# Design review: a nanobody against a putative transcriptional regulator

The target is a putative transcriptional regulator from Actinomycetes.

Target sequence: MRNEVRRLRTEQGWTQVQFAEALGVSRQTVNALETGKYDPSLPLAFRISHLFSIPLETIFFPGEHDSPPTGGKR

Starting nanobody, numbered sequentially along the chain: EVQLVESGGGLVQPGGSLTLSCAASGFTFSGSFMAWYRQAPGKKRELVAGISIQGVPLYMDSVKGRFTISRDNAKNSVYLQMNSLRAEDTAVYYCAALEQTESGTFYWGQGTLVTVSS

Folding the sequences together gives this model.
Amino acid sequence: MRNEVRRLRTEQGWTQVQFAEALGVSRQTVNALETGKYDPSLPLAFRISHLFSIPLETIFFPGEHDSPPTGGKR
Amino acid sequence: EVQLVESGGGLVQPGGSLTLSCAASGFTFSGSFMAWYRQAPGKKRELVAGISIQGVPLYMDSVKGRFTISRDNAKNSVYLQMNSLRAEDTAVYYCAALEQTESGTFYWGQGTLVTVSS
């Protein structure tokens, strides 16, 4: 899923480790999320939205480079 | 009932220091990400600093080296030490908590005013 997570984190100068600790996930999960190879759970997506205080839809863009989140086309 | 009660705000000169405190109750404090946000007049609320359940801090770039966040799980409290204060740090400061549950509920305090002025 295409997203802005890496940009948002790096703009603040945070490491992946620091960001993972804030989100309650592994650093490996943060890396997979930032590379677009991992679709976050809805609770994780909202935690990211709340952490940065910006709308969820400005961070995650389902269906731009992947199958739609609903309907599961493969 | 969740409560977050901030204290320690006040008027301070540029270059001065303040310590903010937040006393928490009504949720599992030790299992929550704790944070300080601020809102200046006419601005959106922004993250200032956060601290994980493991004690790992996060800071917005403009406060790094000047502010220090800490937590005391025995007292259900989170603190923000603010040093080298500037006029642009003037805002209402809010304590916030994110429970590490499936709901991801976010709780806010009432805020404490910090004014940096000569």

Every structure and binding outcome described here is computed rather than measured.

## 1. Position 52

The predicted binding call for histidine in place of the binder's Ser52 is a loss. This CDR2 serine sits against target Glu21 and hydrogen-bonds to it, whereas the variant has no reliable placement on the target. An imidazole ring may be too bulky for a site that suits a small hydroxyl.

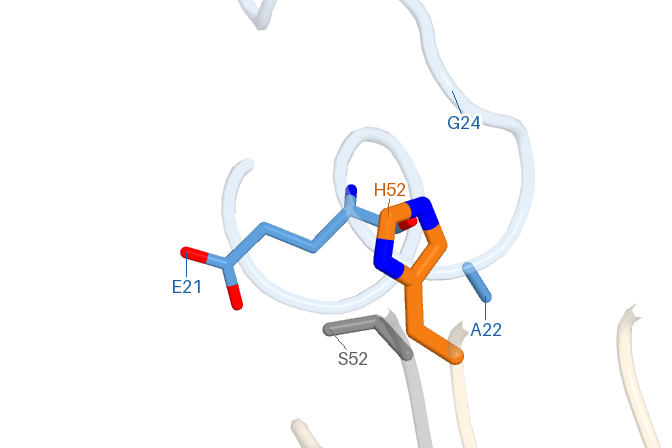
Histidine (orange) in place of Ser52 (gray), with target Glu21, Ala22 and Gly24 in blue. Throughout, dashed lines are the polar contacts of just the one model drawn; a bond that most other predictions lack is treated as absent in the text.

## 2. Positions 56 and 102

Tyrosine in place of Val56, with valine in place of Glu102, likely disfavors complex formation. In the parent sequence, Val56 rests on target Glu21 and Glu102 grazes target Pro43. The variant does not dock convincingly, perhaps because tyrosine crowds CDR2, though either change could be responsible.

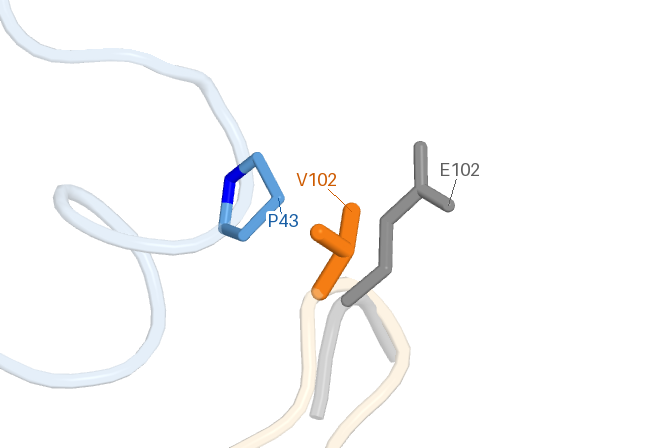
Valine in place of Glu102, overlaid on the parent pose beside target Pro43.

## 3. Positions 33 and 57

With asparagine in place of both Phe33 and Pro57, interaction with the target is predicted to be disfavored. Phe33 in CDR1 covers target Ala22 and Leu51, while Pro57 only brushes target Gln18. No dependable complex emerges. A polar amide may suit the nonpolar patch poorly, and losing proline may loosen CDR2.

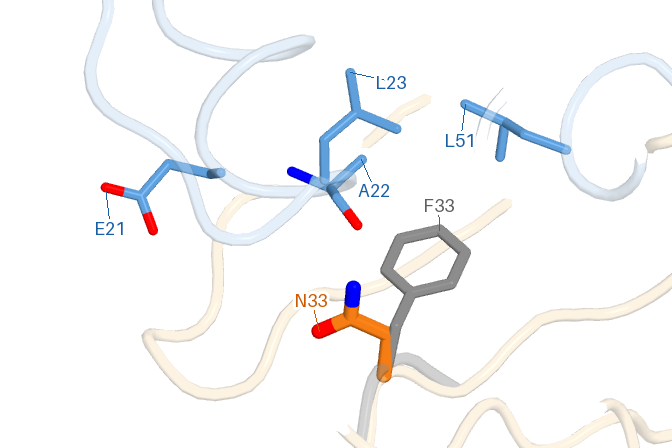
Asparagine in place of Phe33, overlaid on the parent pose near target Ala22 and Leu51.

## 4. Positions 33 and 101

The computed call for valine in place of Phe33 and glutamine in place of Thr101 is a loss. The binding mode becomes uncertain. Valine is hydrophobic but may be too short to span target Ala22 and Leu51. Thr101 hardly reaches target Arg47, yet its replacement may also contribute.

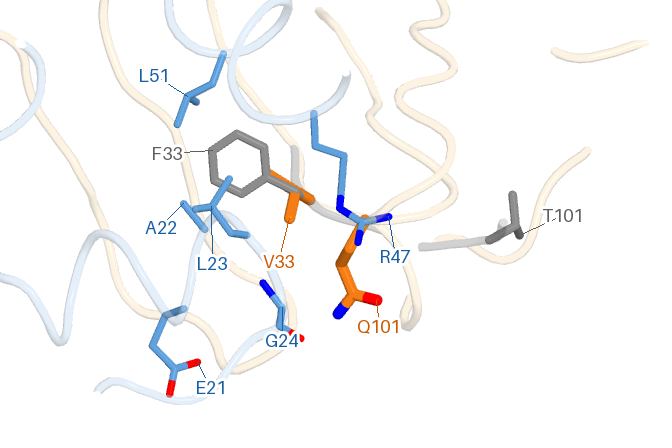
Valine in place of Phe33 and glutamine in place of Thr101, overlaid on the parent pose with target Ala22, Arg47 and Leu51.

## 5. Positions 54 and 98

Arginine in place of Gln54, with isoleucine in place of Leu98, likely favors complex formation. Where glutamine only skims target Glu21, arginine forms a salt bridge. Leu98's packing against target Arg47 gives way to light contact with target Arg47, His50 and Leu51. The charge pair is a plausible explanation, although neither change is tested alone. Both enter the parent sequence.

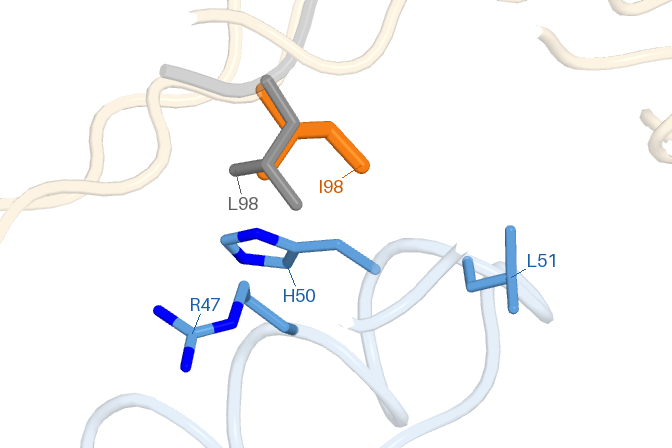
Isoleucine in place of Leu98, with target Arg47, His50 and Leu51.

## 6. Position 106

With isoleucine in place of Phe106, interaction with the target is expected to be favored. Both side chains lie against target His50, so this CDR3 contact apparently needs no aromatic ring. The contacts do not explain isoleucine's advantage. The change is carried forward.

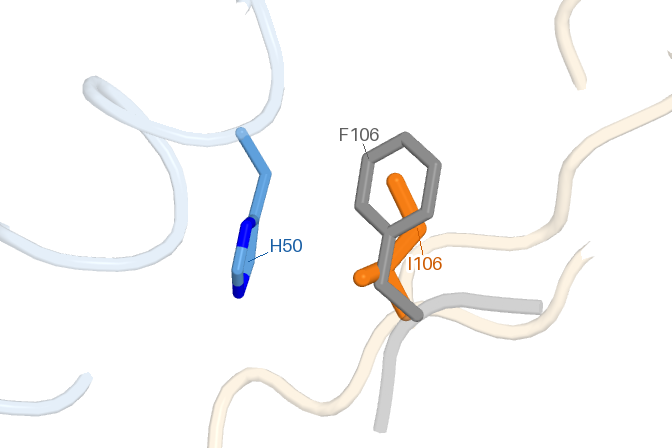
Isoleucine in place of Phe106, beside target His50.

## 7. Positions 52 and 99

The predicted call for aspartate in place of Ser52 and tryptophan in place of Glu99 is a large loss. The model cannot place this variant with confidence. Aspartate would replace a hydrogen-bond donor with a negative charge beside target Glu21, inviting repulsion. Tryptophan adds considerable bulk where Glu99 just reaches target Arg47.

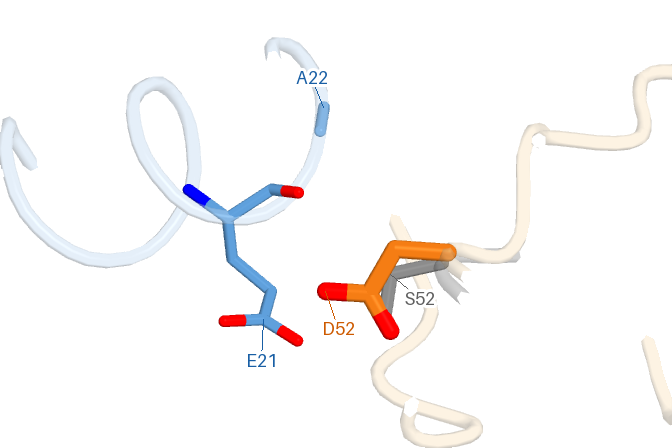
Aspartate in place of Ser52, overlaid on the parent pose with target Glu21 and Ala22.

## 8. Positions 102 and 103

Leucine in place of Glu102, with tyrosine in place of Ser103, likely leaves complex formation about the same. Both positions graze target Pro43 before and after, and tyrosine adds only a faint touch on target Phe46. The extra nonpolar surface probably stays largely unburied. Neither change is kept.

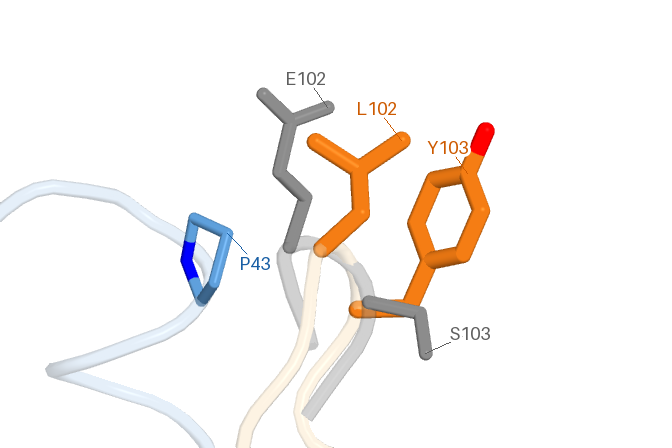
Leucine in place of Glu102 and tyrosine in place of Ser103, near target Pro43.

## 9. Positions 58 and 106

With tyrosine in place of Leu58 and asparagine in place of Ile106, interaction is predicted to be strongly disfavored. Leu58 nestles against target Trp14 and Gln18, and Ile106 against target His50. The variant has no trustworthy bound structure, which could reflect crowding at the first site, lost hydrophobic packing at the second, or both.

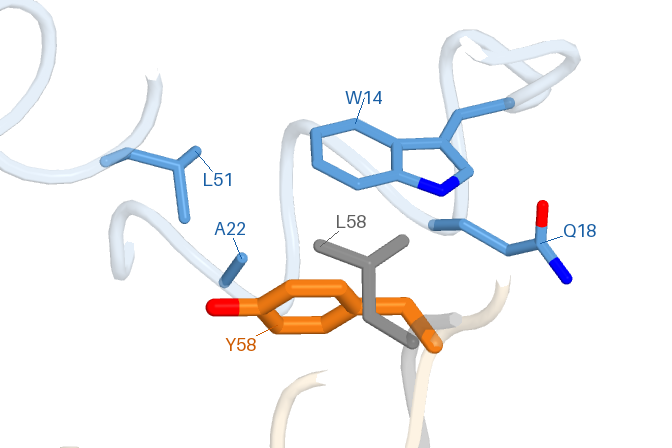
Tyrosine in place of Leu58, with target Trp14, Gln18, Ala22 and Leu51.

## 10. Positions 54 and 103

The computed call for glutamate in place of Arg54 and asparagine in place of Ser103 is a large loss. The salt bridge to target Glu21 becomes a close approach of two negative charges, and position 103 loses its slight contact with target Pro43. The binder shifts: its Phe33 leaves target Leu51 for Glu21, and its Tyr37 loses hydrogen bonds to the target backbone at His50 and Leu51. Repulsion plausibly drives this movement, though the two changes are not separated.

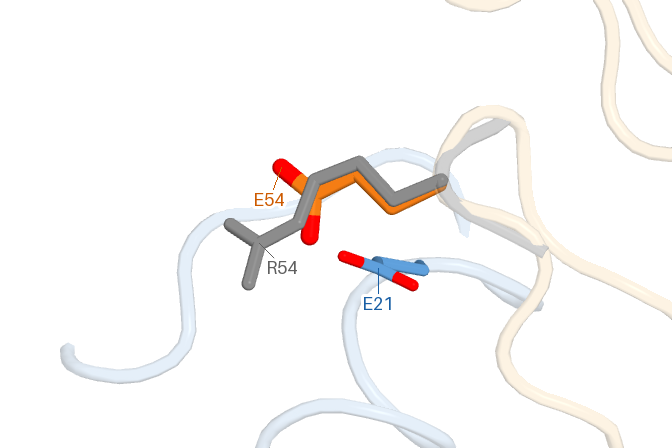
Glutamate in place of Arg54 beside target Glu21, with the parent binder overlaid on the new pose.

## 11. Positions 52 and 104

Asparagine in place of Ser52, with phenylalanine in place of Gly104, likely disfavors complex formation strongly. In the parent sequence, Ser52 hydrogen-bonds to target Glu21 and the Gly104 backbone to target His50. The variant finds no convincing fit. Larger side chains might disturb either bond, and phenylalanine also restricts the backbone shapes open to glycine.

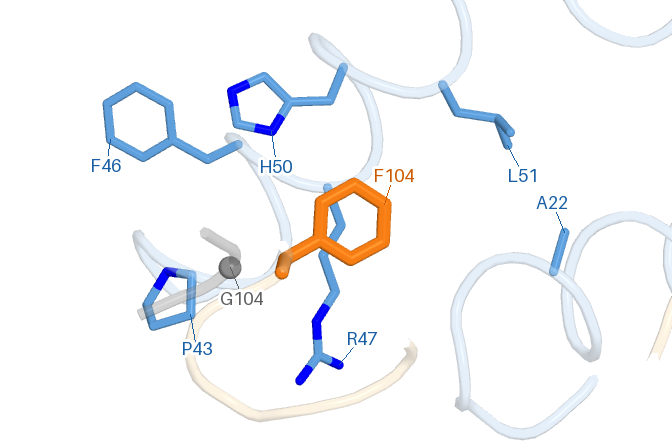
Phenylalanine in place of Gly104, with target Pro43, Phe46, Arg47 and His50.

## 12. Positions 99 and 102

With glycine in place of Glu99 and leucine in place of Glu102, interaction is expected to be strongly disfavored. The glutamates only skim target Arg47 and Pro43, respectively, so contacts do not explain why docking becomes unreliable. Leu102 is tolerated alongside Tyr103 in round 8, which casts suspicion on Gly99, perhaps through a more flexible CDR3.

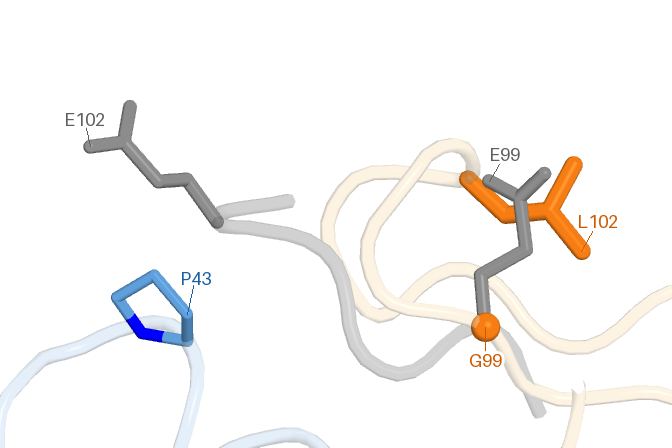
Glycine in place of Glu99 and leucine in place of Glu102, overlaid on the parent pose with target Pro43.

## 13. Position 58

The predicted binding call for tryptophan in place of Leu58 is a large loss. Leucine fits against target Trp14 and Gln18, and this change alone leaves no credible complex. The space seems too tight for an aromatic ring, consistent with the tyrosine variant in round 9.

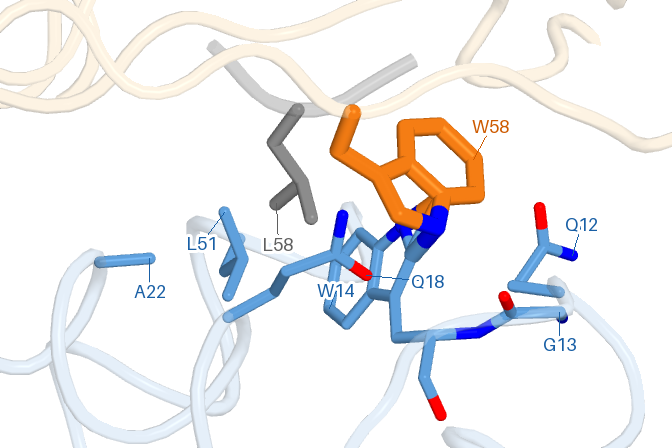
Tryptophan in place of Leu58, with target Trp14, Gln18 and nearby residues.

## 14. Positions 54 and 102

Glutamine in place of Arg54, with proline in place of Glu102, likely disfavors complex formation by a wide margin. Glutamine cannot keep the salt bridge to target Glu21, and the variant's placement is unresolved. However, the starting design docks with Gln54, so a proline constraining CDR3 near target Pro43 may share the cost.

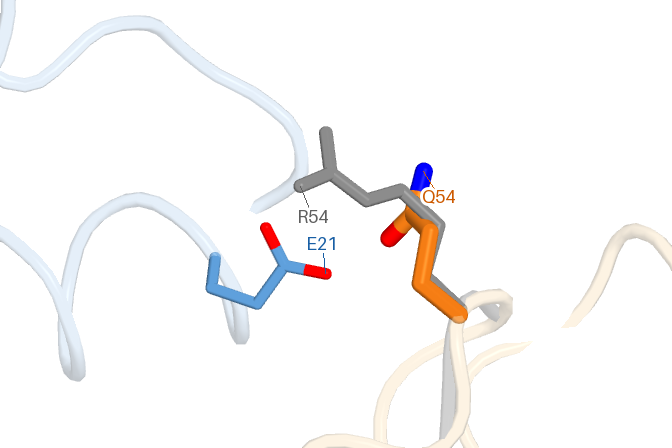
Glutamine in place of Arg54, overlaid on the parent pose beside target Glu21.

## 15. Positions 98 and 100

With leucine in place of Ile98 and asparagine in place of Gln100, interaction is predicted to be favored. Ile98 by now leans on target Arg47 and His50, while leucine keeps only Arg47. Gln100 hydrogen-bonds to target Arg47 and the Gly24 backbone, whereas the shorter asparagine merely brushes Arg47.

Elsewhere, binder Lys44 and the Leu47 backbone gain hydrogen bonds to target Ser53. The backbone bond to target Arg47 passes from binder Thr101 to Glu99, and binder Tyr37 loses its bond to target Leu51. The benefit may therefore lie in how the whole interface settles. Both changes join the parent sequence.

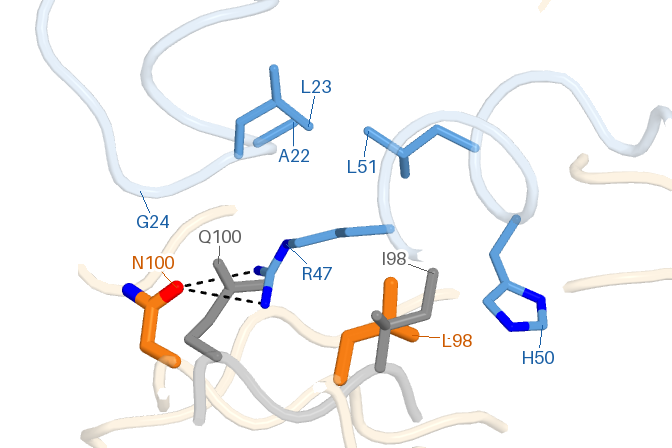
Leucine in place of Ile98 and asparagine in place of Gln100, with target Gly24, Arg47 and His50.

## 16. Positions 102 and 106

The computed call for proline in place of Glu102 and alanine in place of Ile106 is a large loss. Proline still grazes target Pro43, and alanine still meets target His50. The hydrogen bonds to target Ser53 disappear, as does binder Met60's packing against target Gln12. New contacts from binder Tyr37 and Leu98 to target Leu51, and from binder Gly104 to target His50, apparently do not compensate. Alanine's smaller surface or proline's rigidity could be responsible.

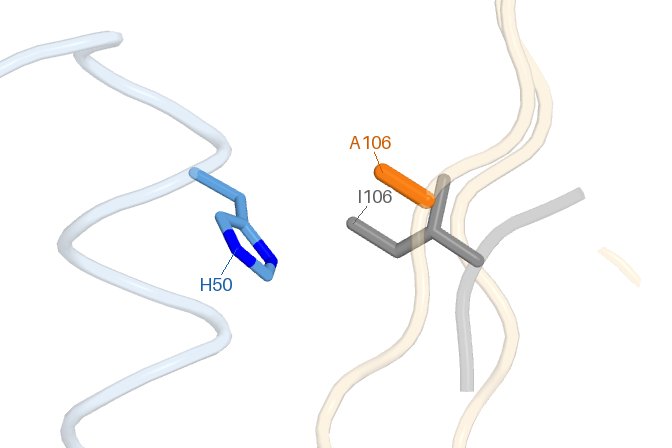
Alanine in place of Ile106, beside target His50.

## 17. Position 100

Leucine in place of Asn100 likely disfavors complex formation. It trades a light touch on target Arg47 for packing against target Gly24. Binder Thr101 regains its backbone bond to Arg47, but binder Leu98 loses its packing there, which may outweigh the additions. The parent sequence stands.

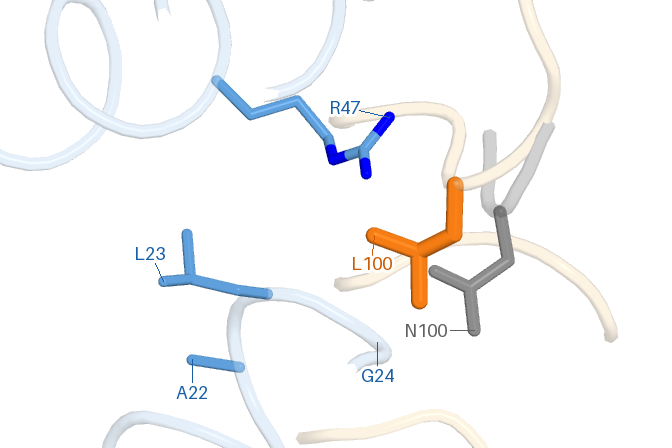
Leucine in place of Asn100, with target Gly24 and Arg47.

## The resulting design

The best design overall comes from round 15. It carries arginine in place of Gln54, asparagine in place of Gln100 and isoleucine in place of Phe106. Its predicted binding is far better than that of the starting design, and its interface is modelled with moderate confidence.

Final sequence: EVQLVESGGGLVQPGGSLTLSCAASGFTFSGSFMAWYRQAPGKKRELVAGISIRGVPLYMDSVKGRFTISRDNAKNSVYLQMNSLRAEDTAVYYCAALENTESGTIYWGQGTLVTVSS

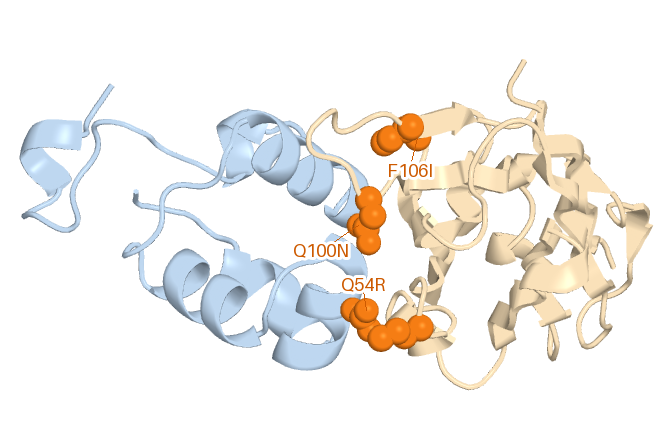
The final complex, with the target pale blue, the binder pale orange and side chains that differ from the start as orange spheres.

## What this target wants from a binder

Around target Glu21, the predictions favor a small hydrogen-bond donor, Ser52, and a positive charge, Arg54, with compact Val56 alongside. They also favor hydrophobic side chains of matched size: Leu58 against target Trp14 and Gln18, Phe33 over target Ala22 and Leu51, Leu98 along target Arg47, and Ile106 on target His50. Asparagine is preferred to leucine at binder position 100. The preferences at binder positions 33, 54, 56 and 98 rest on paired changes and are less certain.

The modelled interface also draws on the framework and the end of CDR2. Binder Tyr37, Lys44 and Leu47 hydrogen-bond to the target stretch from His50 to Ser53, with Leu47 also covering target Trp14 and Leu51. Binder Tyr59, Met60, Asp61 and Lys64 engage the target loop bearing Gln12 and Trp14.

In the binder, the predictions argue most directly against histidine at 52, tryptophan at 58 and leucine at 100. Paired changes further caution against negative charge at 52 or 54, smaller residues at 33, tyrosine at 56 or 58, tiny or polar residues at 106, and possible disruption of CDR3 by glycine at 99, proline at 102 or bulk at 104.